Q: What surface does this minibinder cover? The target is a Terrisporobacter protein containing a formylmethanofuran dehydrogenase subunit E domain.

Target: MKSLFWEEAVRFHGHECPGLAIGVKACEAIISKMNIKPKKDEIICITENDTCPLDGIKYVFGCDYDKKNLFYKESEELAFNIFNVNNNDSLRIIYKGKNNADSKDEYIKYILNEDIDKLFDFSEVKYSL

Starting binder: NSEEEERRYRRKLKILRKKKKKLKKELKKNPGDKELQEEYFNTKILISIAEMKLEKVKKKRKN

The predicted pose of the binder on its target:
């Protein structure tokens, strides 16, 4: 049920919220789809949304604007563009989950327990890097 | 060989940093120009990738 990253991400972020849960699940999906080793692979993220989900990305992959491995280009989507510098692989991940829950806590549980293929769409990145 | 690889990334960075500087000047004159904004954004990312790859090559030579 609980993600390996959830409890530590909560400590990093300062509280529980659905956005953070989305970010943590996005990291799990990215790791699975790209076969990333979070402590070994060097990652660049172009985030399309600069809100709570981004803290999950920051915690898990060590991305930060000050480290020059996090960039922001706003869109209408809750999406992240991930580049693995080590093997030149890339992936765009877009959140498509729906909040049909009766409470914030129930929505968090839905996000953390749901299949990554039901929570996210995956596509090619728009950047030729 | 890793010395040649390092030289290639250093050369690439020189070109990209010069391009970034030029684009920054052009954006000051035309801050709303979306083509310039996109090119500047992409140039910053390319610099970051090249810097990360250069540091990896330098670490291998050190160790």
């Amino acid at each position: 049920m609980k993600s390996l990253f959830w409890e530590e991400a909560v400590r990093f972020h300062g509280h529980e919220c659905p956005g953070l849960a989305i970010g943590v699940k996005a990291c799990e999906a990215i790791i699975s789809k790209m076969n990333i080793k979070p402590k070994k692979d060097e990652i660049i993220c172009i985030t399309e949304n600069d809100t709570c989900p981004l803290d999950g990305i920051k915690y898990v992959f060590g991305c930060d604007y000050d480290k020059k491995n996090l960039f922001y280009k706003e869109s209408e989507e809750l999406a992240f563009n991930i580049f693995n510098v080590n093997n030149n692989d890339s992936l765009r991940i877009i959140y498509k989950g729906k909040n049909n829950a009766d409470s914030k806590d129930e929505y968090i549980k839905y996000i953390l327990n749901e299949d990554i293929d039901k929570l996210f769409d995956f596509s090619e990145v728009k950047y030729s890097l | 060989n890793s010395e040649e690889e390092e030289r290639r990334y250093r050369r690439k960075l020189k070109i990209l940093r010069k391009k970034k500087k030029k684009l920054k000047k052009e954006l000051k004159k035309n801050p709303g120009d979306k083509e310039l904004q996109e090119e500047y954004f992409n140039t910053k990312i390319l610099i970051s990738i090249a810097e990360m790859k250069l540091e990896k090559v330098k670490k291998k030579r050190k160790n």

A: It covers strands bearing Ile44, Ile46 and Phe71, and loops bearing Val85 and Leu129, a hydrophobic patch edged by Lys68, Lys73 and Asn88. The binder's second helix lies across it. All structures and binding outcomes here come from computation, not measurement.

Q: The first trial mutates the binder's glutamate 38 to histidine and serine 48 to glutamine. What happens?

A: Predicted binding is reduced, so the starting design remains the incumbent, the best so far. His38 hydrogen-bonds to target Lys73, which glutamate only grazed. Gln48 reaches target Ile44 but loses serine's hydrogen bond to the Lys68 backbone, possibly the costlier change.

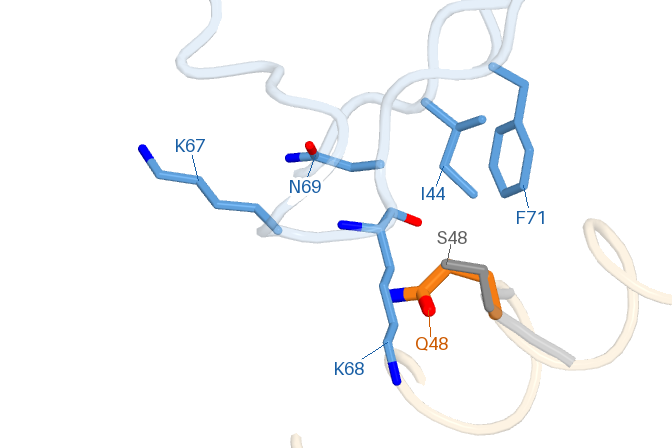
Serine 48 to glutamine near target Ile44, Lys68 and Phe71, with the old side chain gray, the new one orange and target residues blue. Here and below, any dashes link polar atoms that lie close in one sampled model; the text follows the consensus of the predictions, so the two can differ.

Q: What about isoleucine 49 to phenylalanine with methionine 52 to tryptophan?

A: The pair scores far below the incumbent, with no reliable placement on the target. Both original residues rest on target Ile44, where two bulky rings may not fit.

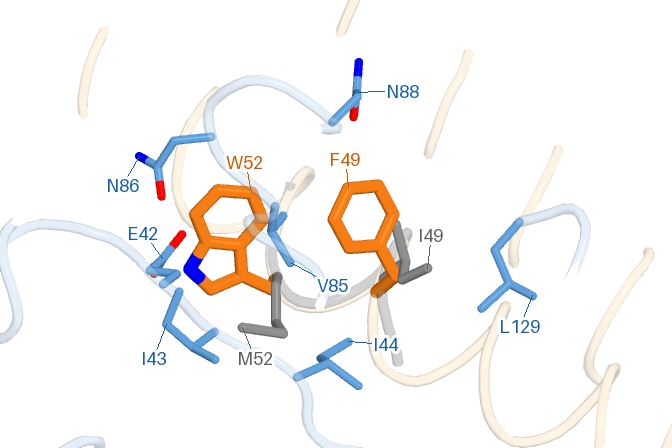
Phe49 and Trp52 overlaid on the incumbent's pose, near target Ile44, Val85 and Leu129.

Q: And leucine 46 to methionine with lysine 53 to methionine?

A: Predicted binding is sharply reduced, and the pose is uncertain. Leu46 touches target Leu129, while Lys53 lies against target Val85 and hydrogen-bonds to Asn88. Methionine lacks lysine's amino group, a plausible cause.

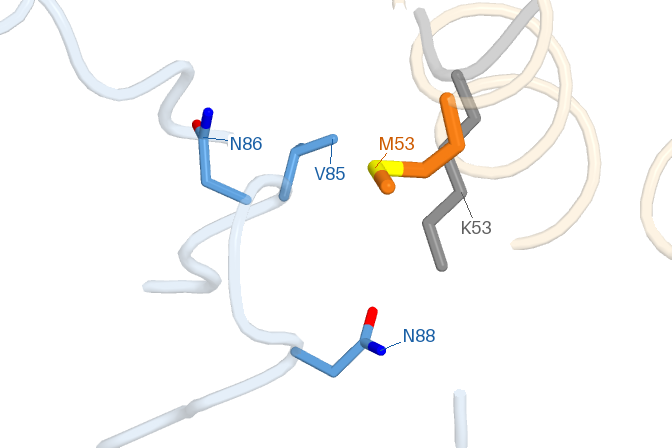
Lysine 53 to methionine near target Val85, Asn86 and Asn88.

Q: Glutamate 38 to leucine with leucine 46 to alanine?

A: Predicted binding is essentially unchanged, and neither is kept. Leu38 meets target Tyr127, while Ala46 loses touch with Leu129. Either both contacts are minor or they offset each other.

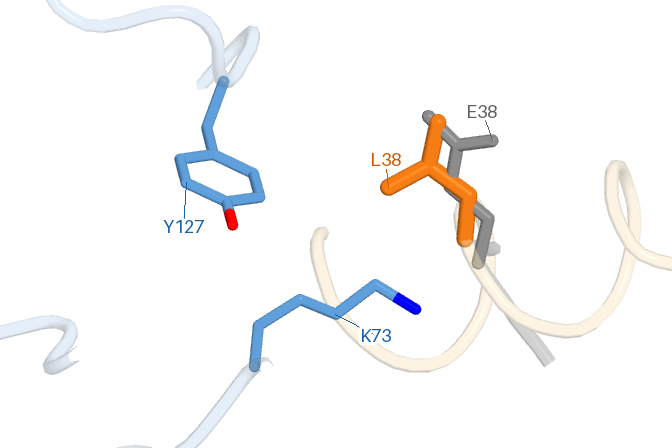
Glutamate 38 to leucine near target Lys73 and Tyr127.

Q: How does isoleucine 49 to tyrosine fare?

A: It scores level with the incumbent, which stays. Tyrosine keeps target Ile44 and Leu129, adds Val85 and hydrogen-bonds to Asn88. Binder Lys53 also bonds to the Val85 backbone, and binder Lys56 settles against Asn86. Why these additions bring no predicted gain is unclear.

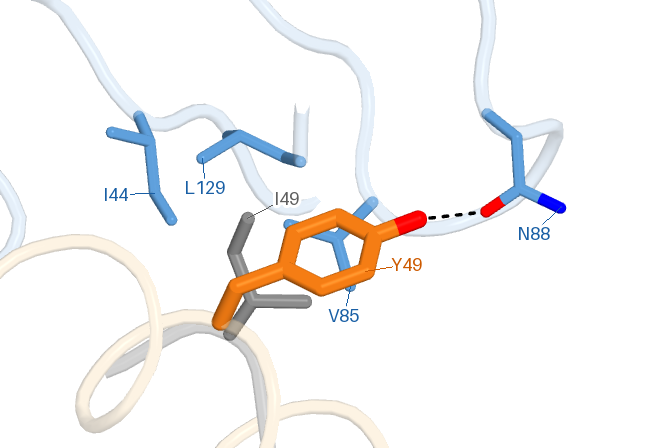
Isoleucine 49 to tyrosine among target Ile44, Val85, Asn88 and Leu129.

Q: Serine 48 to tryptophan with lysine 56 to serine?

A: These are expected to reduce affinity greatly, and no dependable pose emerges. Lys56 only brushes target Glu42 and Asn86, so suspicion falls on Trp48, a large ring where serine nestles against target Phe71 and the Lys68 backbone.

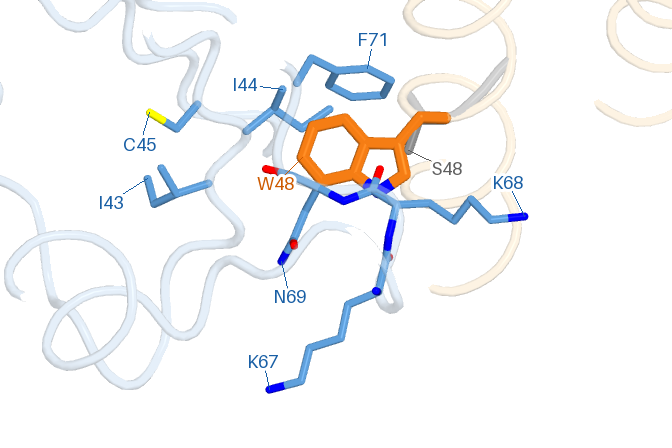
Serine 48 to tryptophan overlaid on the incumbent's pose, near target Ile44, Lys68 and Phe71.

Q: Glutamate 38 to valine with lysine 53 to asparagine?

A: The variant scores far below the incumbent and cannot be placed with confidence. Asparagine may be too short to lie along target Val85 and reach Asn88 as lysine does, though Val38 could also contribute.

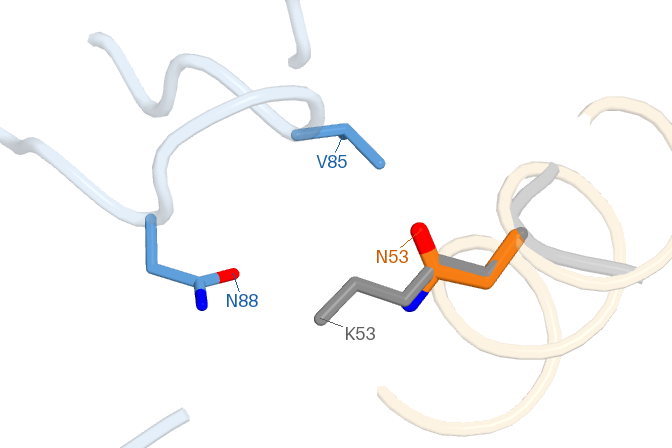
Lysine 53 to asparagine overlaid on the incumbent's pose, near target Val85 and Asn88.

Q: Glutamate 38 to aspartate with isoleucine 45 to valine?

A: Predicted binding is improved, making this the new incumbent. Asp38 forms a salt bridge with target Lys73, so the shorter acid seems to position its charge better. Val45 keeps isoleucine's partners, target Ile46, Phe71 and Leu129. The bridge is a tempting explanation, but either mutation could be responsible.

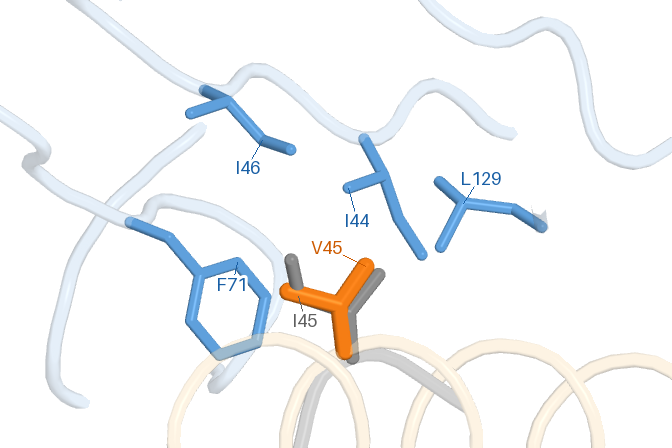
Isoleucine 45 to valine near target Ile46, Phe71 and Leu129.

Q: Leucine 46 to arginine with isoleucine 49 to tyrosine?

A: Together they are predicted to boost binding, and both are carried forward. Arg46 retains target Leu129 and adds a hydrogen bond to the Ser128 backbone. Tyr49 extends from target Ile44 to Val85, Leu129 and Asn88, and the extra Lys53 and Lys56 contacts return. Tyrosine alone was neutral earlier, so the gain may depend on Arg46 or the mutations already adopted.

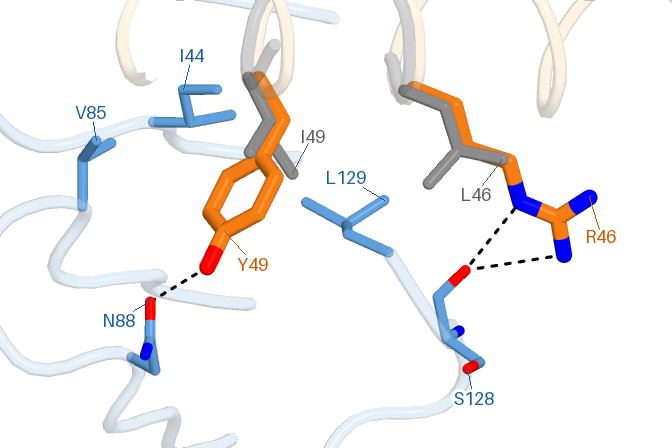
Leucine 46 to arginine and isoleucine 49 to tyrosine near target Ile44, Asn88, Ser128 and Leu129.

Q: What does arginine 46 to asparagine do?

A: It leaves predicted binding about unchanged, so Arg46 stays. Asparagine makes the same contacts with target Ser128 and Leu129, suggesting that arginine's charge and length are dispensable.

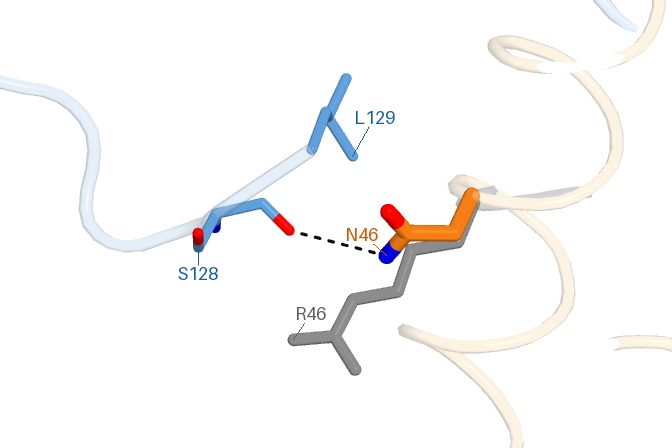
Arginine 46 to asparagine beside target Ser128 and Leu129.

Q: Phenylalanine 41 to tyrosine with lysine 56 to glutamine?

A: Predicted binding is heavily reduced, with no trustworthy pose. Lys56 touches only target Asn86, whereas Phe41 sits among Ile46, Phe71, Tyr72, Lys73 and Tyr127. That pocket may have no room or partner for a hydroxyl.

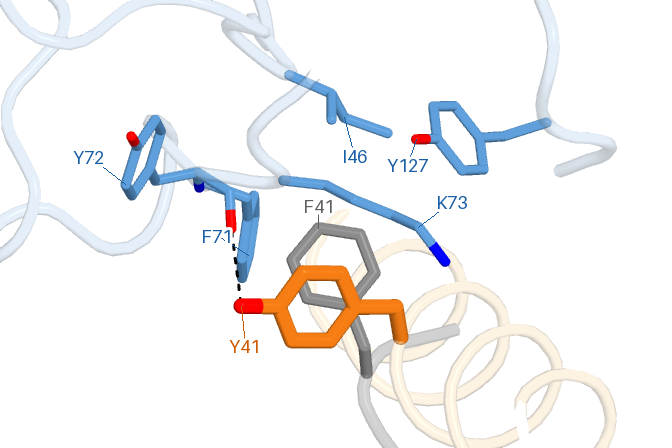
Phenylalanine 41 to tyrosine among target Ile46, Phe71, Tyr72, Lys73 and Tyr127.

Q: And lysine 56 to leucine?

A: This is expected to enhance affinity, and it joins the incumbent. Leucine keeps target Asn86 and adds Val85, probably extending the hydrophobic contact along the helix. Binder Met52 also picks up target Asn69.

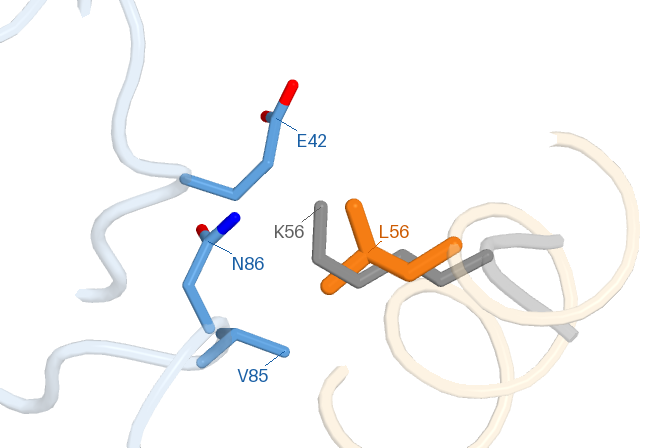
Lysine 56 to leucine near target Glu42, Val85 and Asn86.

Q: Tyrosine 49 to phenylalanine with methionine 52 to phenylalanine?

A: Predicted binding holds steady, and neither is adopted. Phe49 keeps its packing but loses the hydrogen bond to target Asn88, while Phe52 matches methionine's contacts with Glu42, Ile44, Asn69 and Val85. Two rings can apparently fit here, and that bond looks optional.

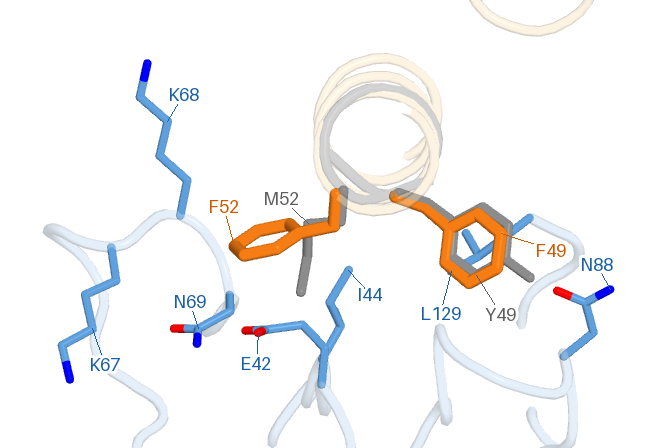
Tyrosine 49 and methionine 52, each to phenylalanine, near target Glu42, Ile44, Asn88 and Leu129.

Q: Phenylalanine 41 to tryptophan with tyrosine 49 to glutamate?

A: The pair is predicted to diminish binding severely, leaving the pose unresolved. Tryptophan may overfill Phe41's pocket, and glutamate would put a charge against hydrophobic target Ile44, Val85 and Leu129. Either could suffice.

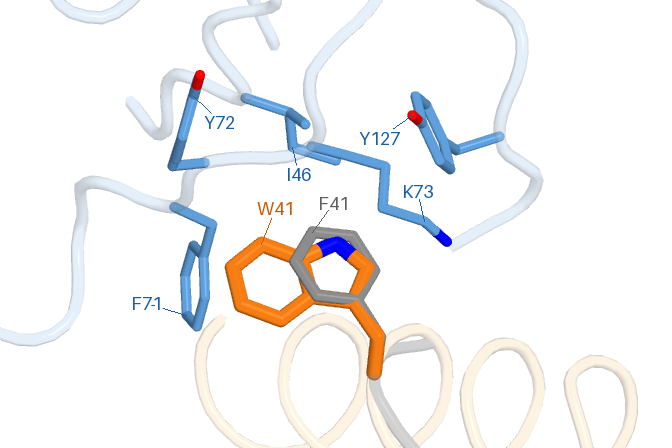
Phenylalanine 41 to tryptophan overlaid on the incumbent's pose, near target Ile46, Phe71 and Tyr127.

Q: Methionine 52 to tyrosine?

A: It scores far below the incumbent. The binder shifts, and Tyr52 abandons methionine's partners for target Lys68. Binder Phe41 loses target Phe71, while Ser48 and Tyr49 lose their hydrogen bonds. Since phenylalanine was tolerated, albeit beside Phe49, the hydroxyl is the likely problem.

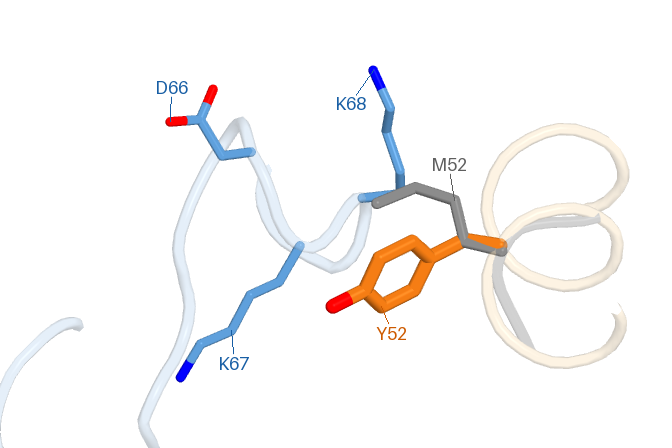
Methionine 52 to tyrosine near target Asp66, Lys67 and Lys68, with the incumbent superimposed on the variant.

Q: Phenylalanine 41 to methionine with asparagine 42 to serine?

A: Predicted binding is greatly reduced. Met41 holds target Lys73 and Tyr127 but loses Ile46, Phe71 and Tyr72, and Ser42 gives up a faint contact with Tyr127. A flexible chain probably fills the pocket less well than a flat ring.

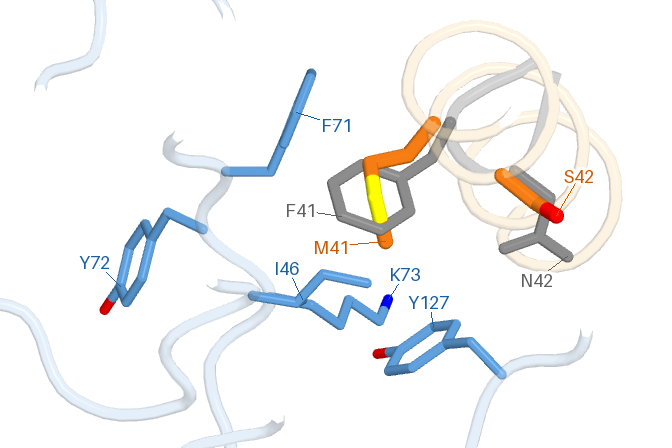
Phenylalanine 41 to methionine and asparagine 42 to serine near target Ile46, Phe71, Lys73 and Tyr127.

Q: Aspartate 38 to serine with phenylalanine 41 to tyrosine?

A: A steep loss of affinity is expected, and no convincing pose forms. Serine cannot make the salt bridge to target Lys73, and Tyr41 again brings a hydroxyl to the pocket. Their effects cannot be separated.

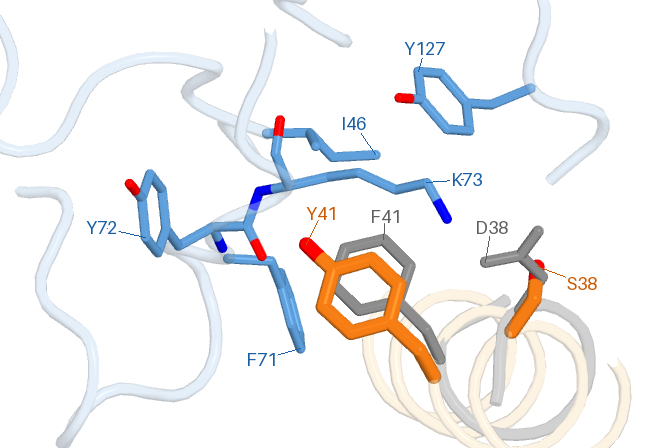
Aspartate 38 to serine and phenylalanine 41 to tyrosine overlaid on the incumbent's pose, near target Phe71, Lys73 and Tyr127.

Q: Phenylalanine 41 to methionine with leucine 56 to phenylalanine?

A: This scores well below the incumbent, a large drop. Met41 touches target Ile46, Phe71 and Tyr127 but misses Tyr72 and Lys73. Phe56 has no lasting contact where leucine met Val85 and Asn86, and binder Met52 loses Glu42. New contacts from binder Asn42 to Tyr127 and Arg46 to Ser128 apparently fail to compensate.

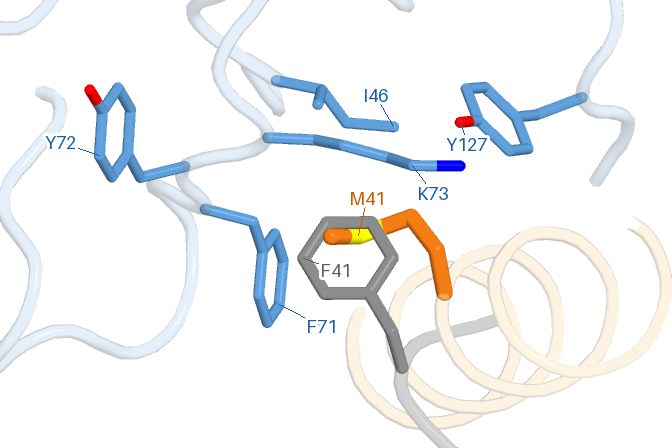
Phenylalanine 41 to methionine among target Ile46, Phe71, Tyr72, Lys73 and Tyr127.

Q: Which design is best overall?

A: The incumbent carrying Asp38, Val45, Arg46, Tyr49 and Leu56. It scores far above the start, with a confidently predicted interface.

Final binder: NSEEEERRYRRKLKILRKKKKKLKKELKKNPGDKELQDEYFNTKVRISYAEMKLELVKKKRKN

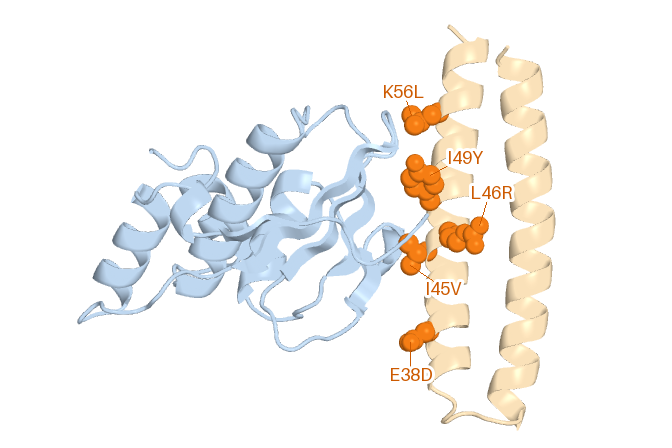
The final complex, with the target pale blue, the binder pale orange and side chains that differ from the start as orange spheres.

Q: What does this target want from a binder?

A: The predictions favor a hydrophobic helix face with polar contacts at its edges. Its core is Phe41 in the pocket by target Phe71 and Tyr127, a branched hydrophobic residue at 45, tyrosine or phenylalanine at 49, and methionine at 52, or phenylalanine when paired with Phe49. Leu56 extends that face over target Val85.

Around the core, they favor Asp38 facing target Lys73, a small Ser48 bonding to the Lys68 backbone, and a long Lys53 reaching Val85 and Asn88. Position 46 is more forgiving, with arginine and asparagine performing alike.

They argue most directly against tyrosine at 52. Replacing Phe41 or Lys53, enlarging Ser48, or introducing Glu49, Trp52 or Phe56 also looks unfavorable, though each was tried only alongside another mutation.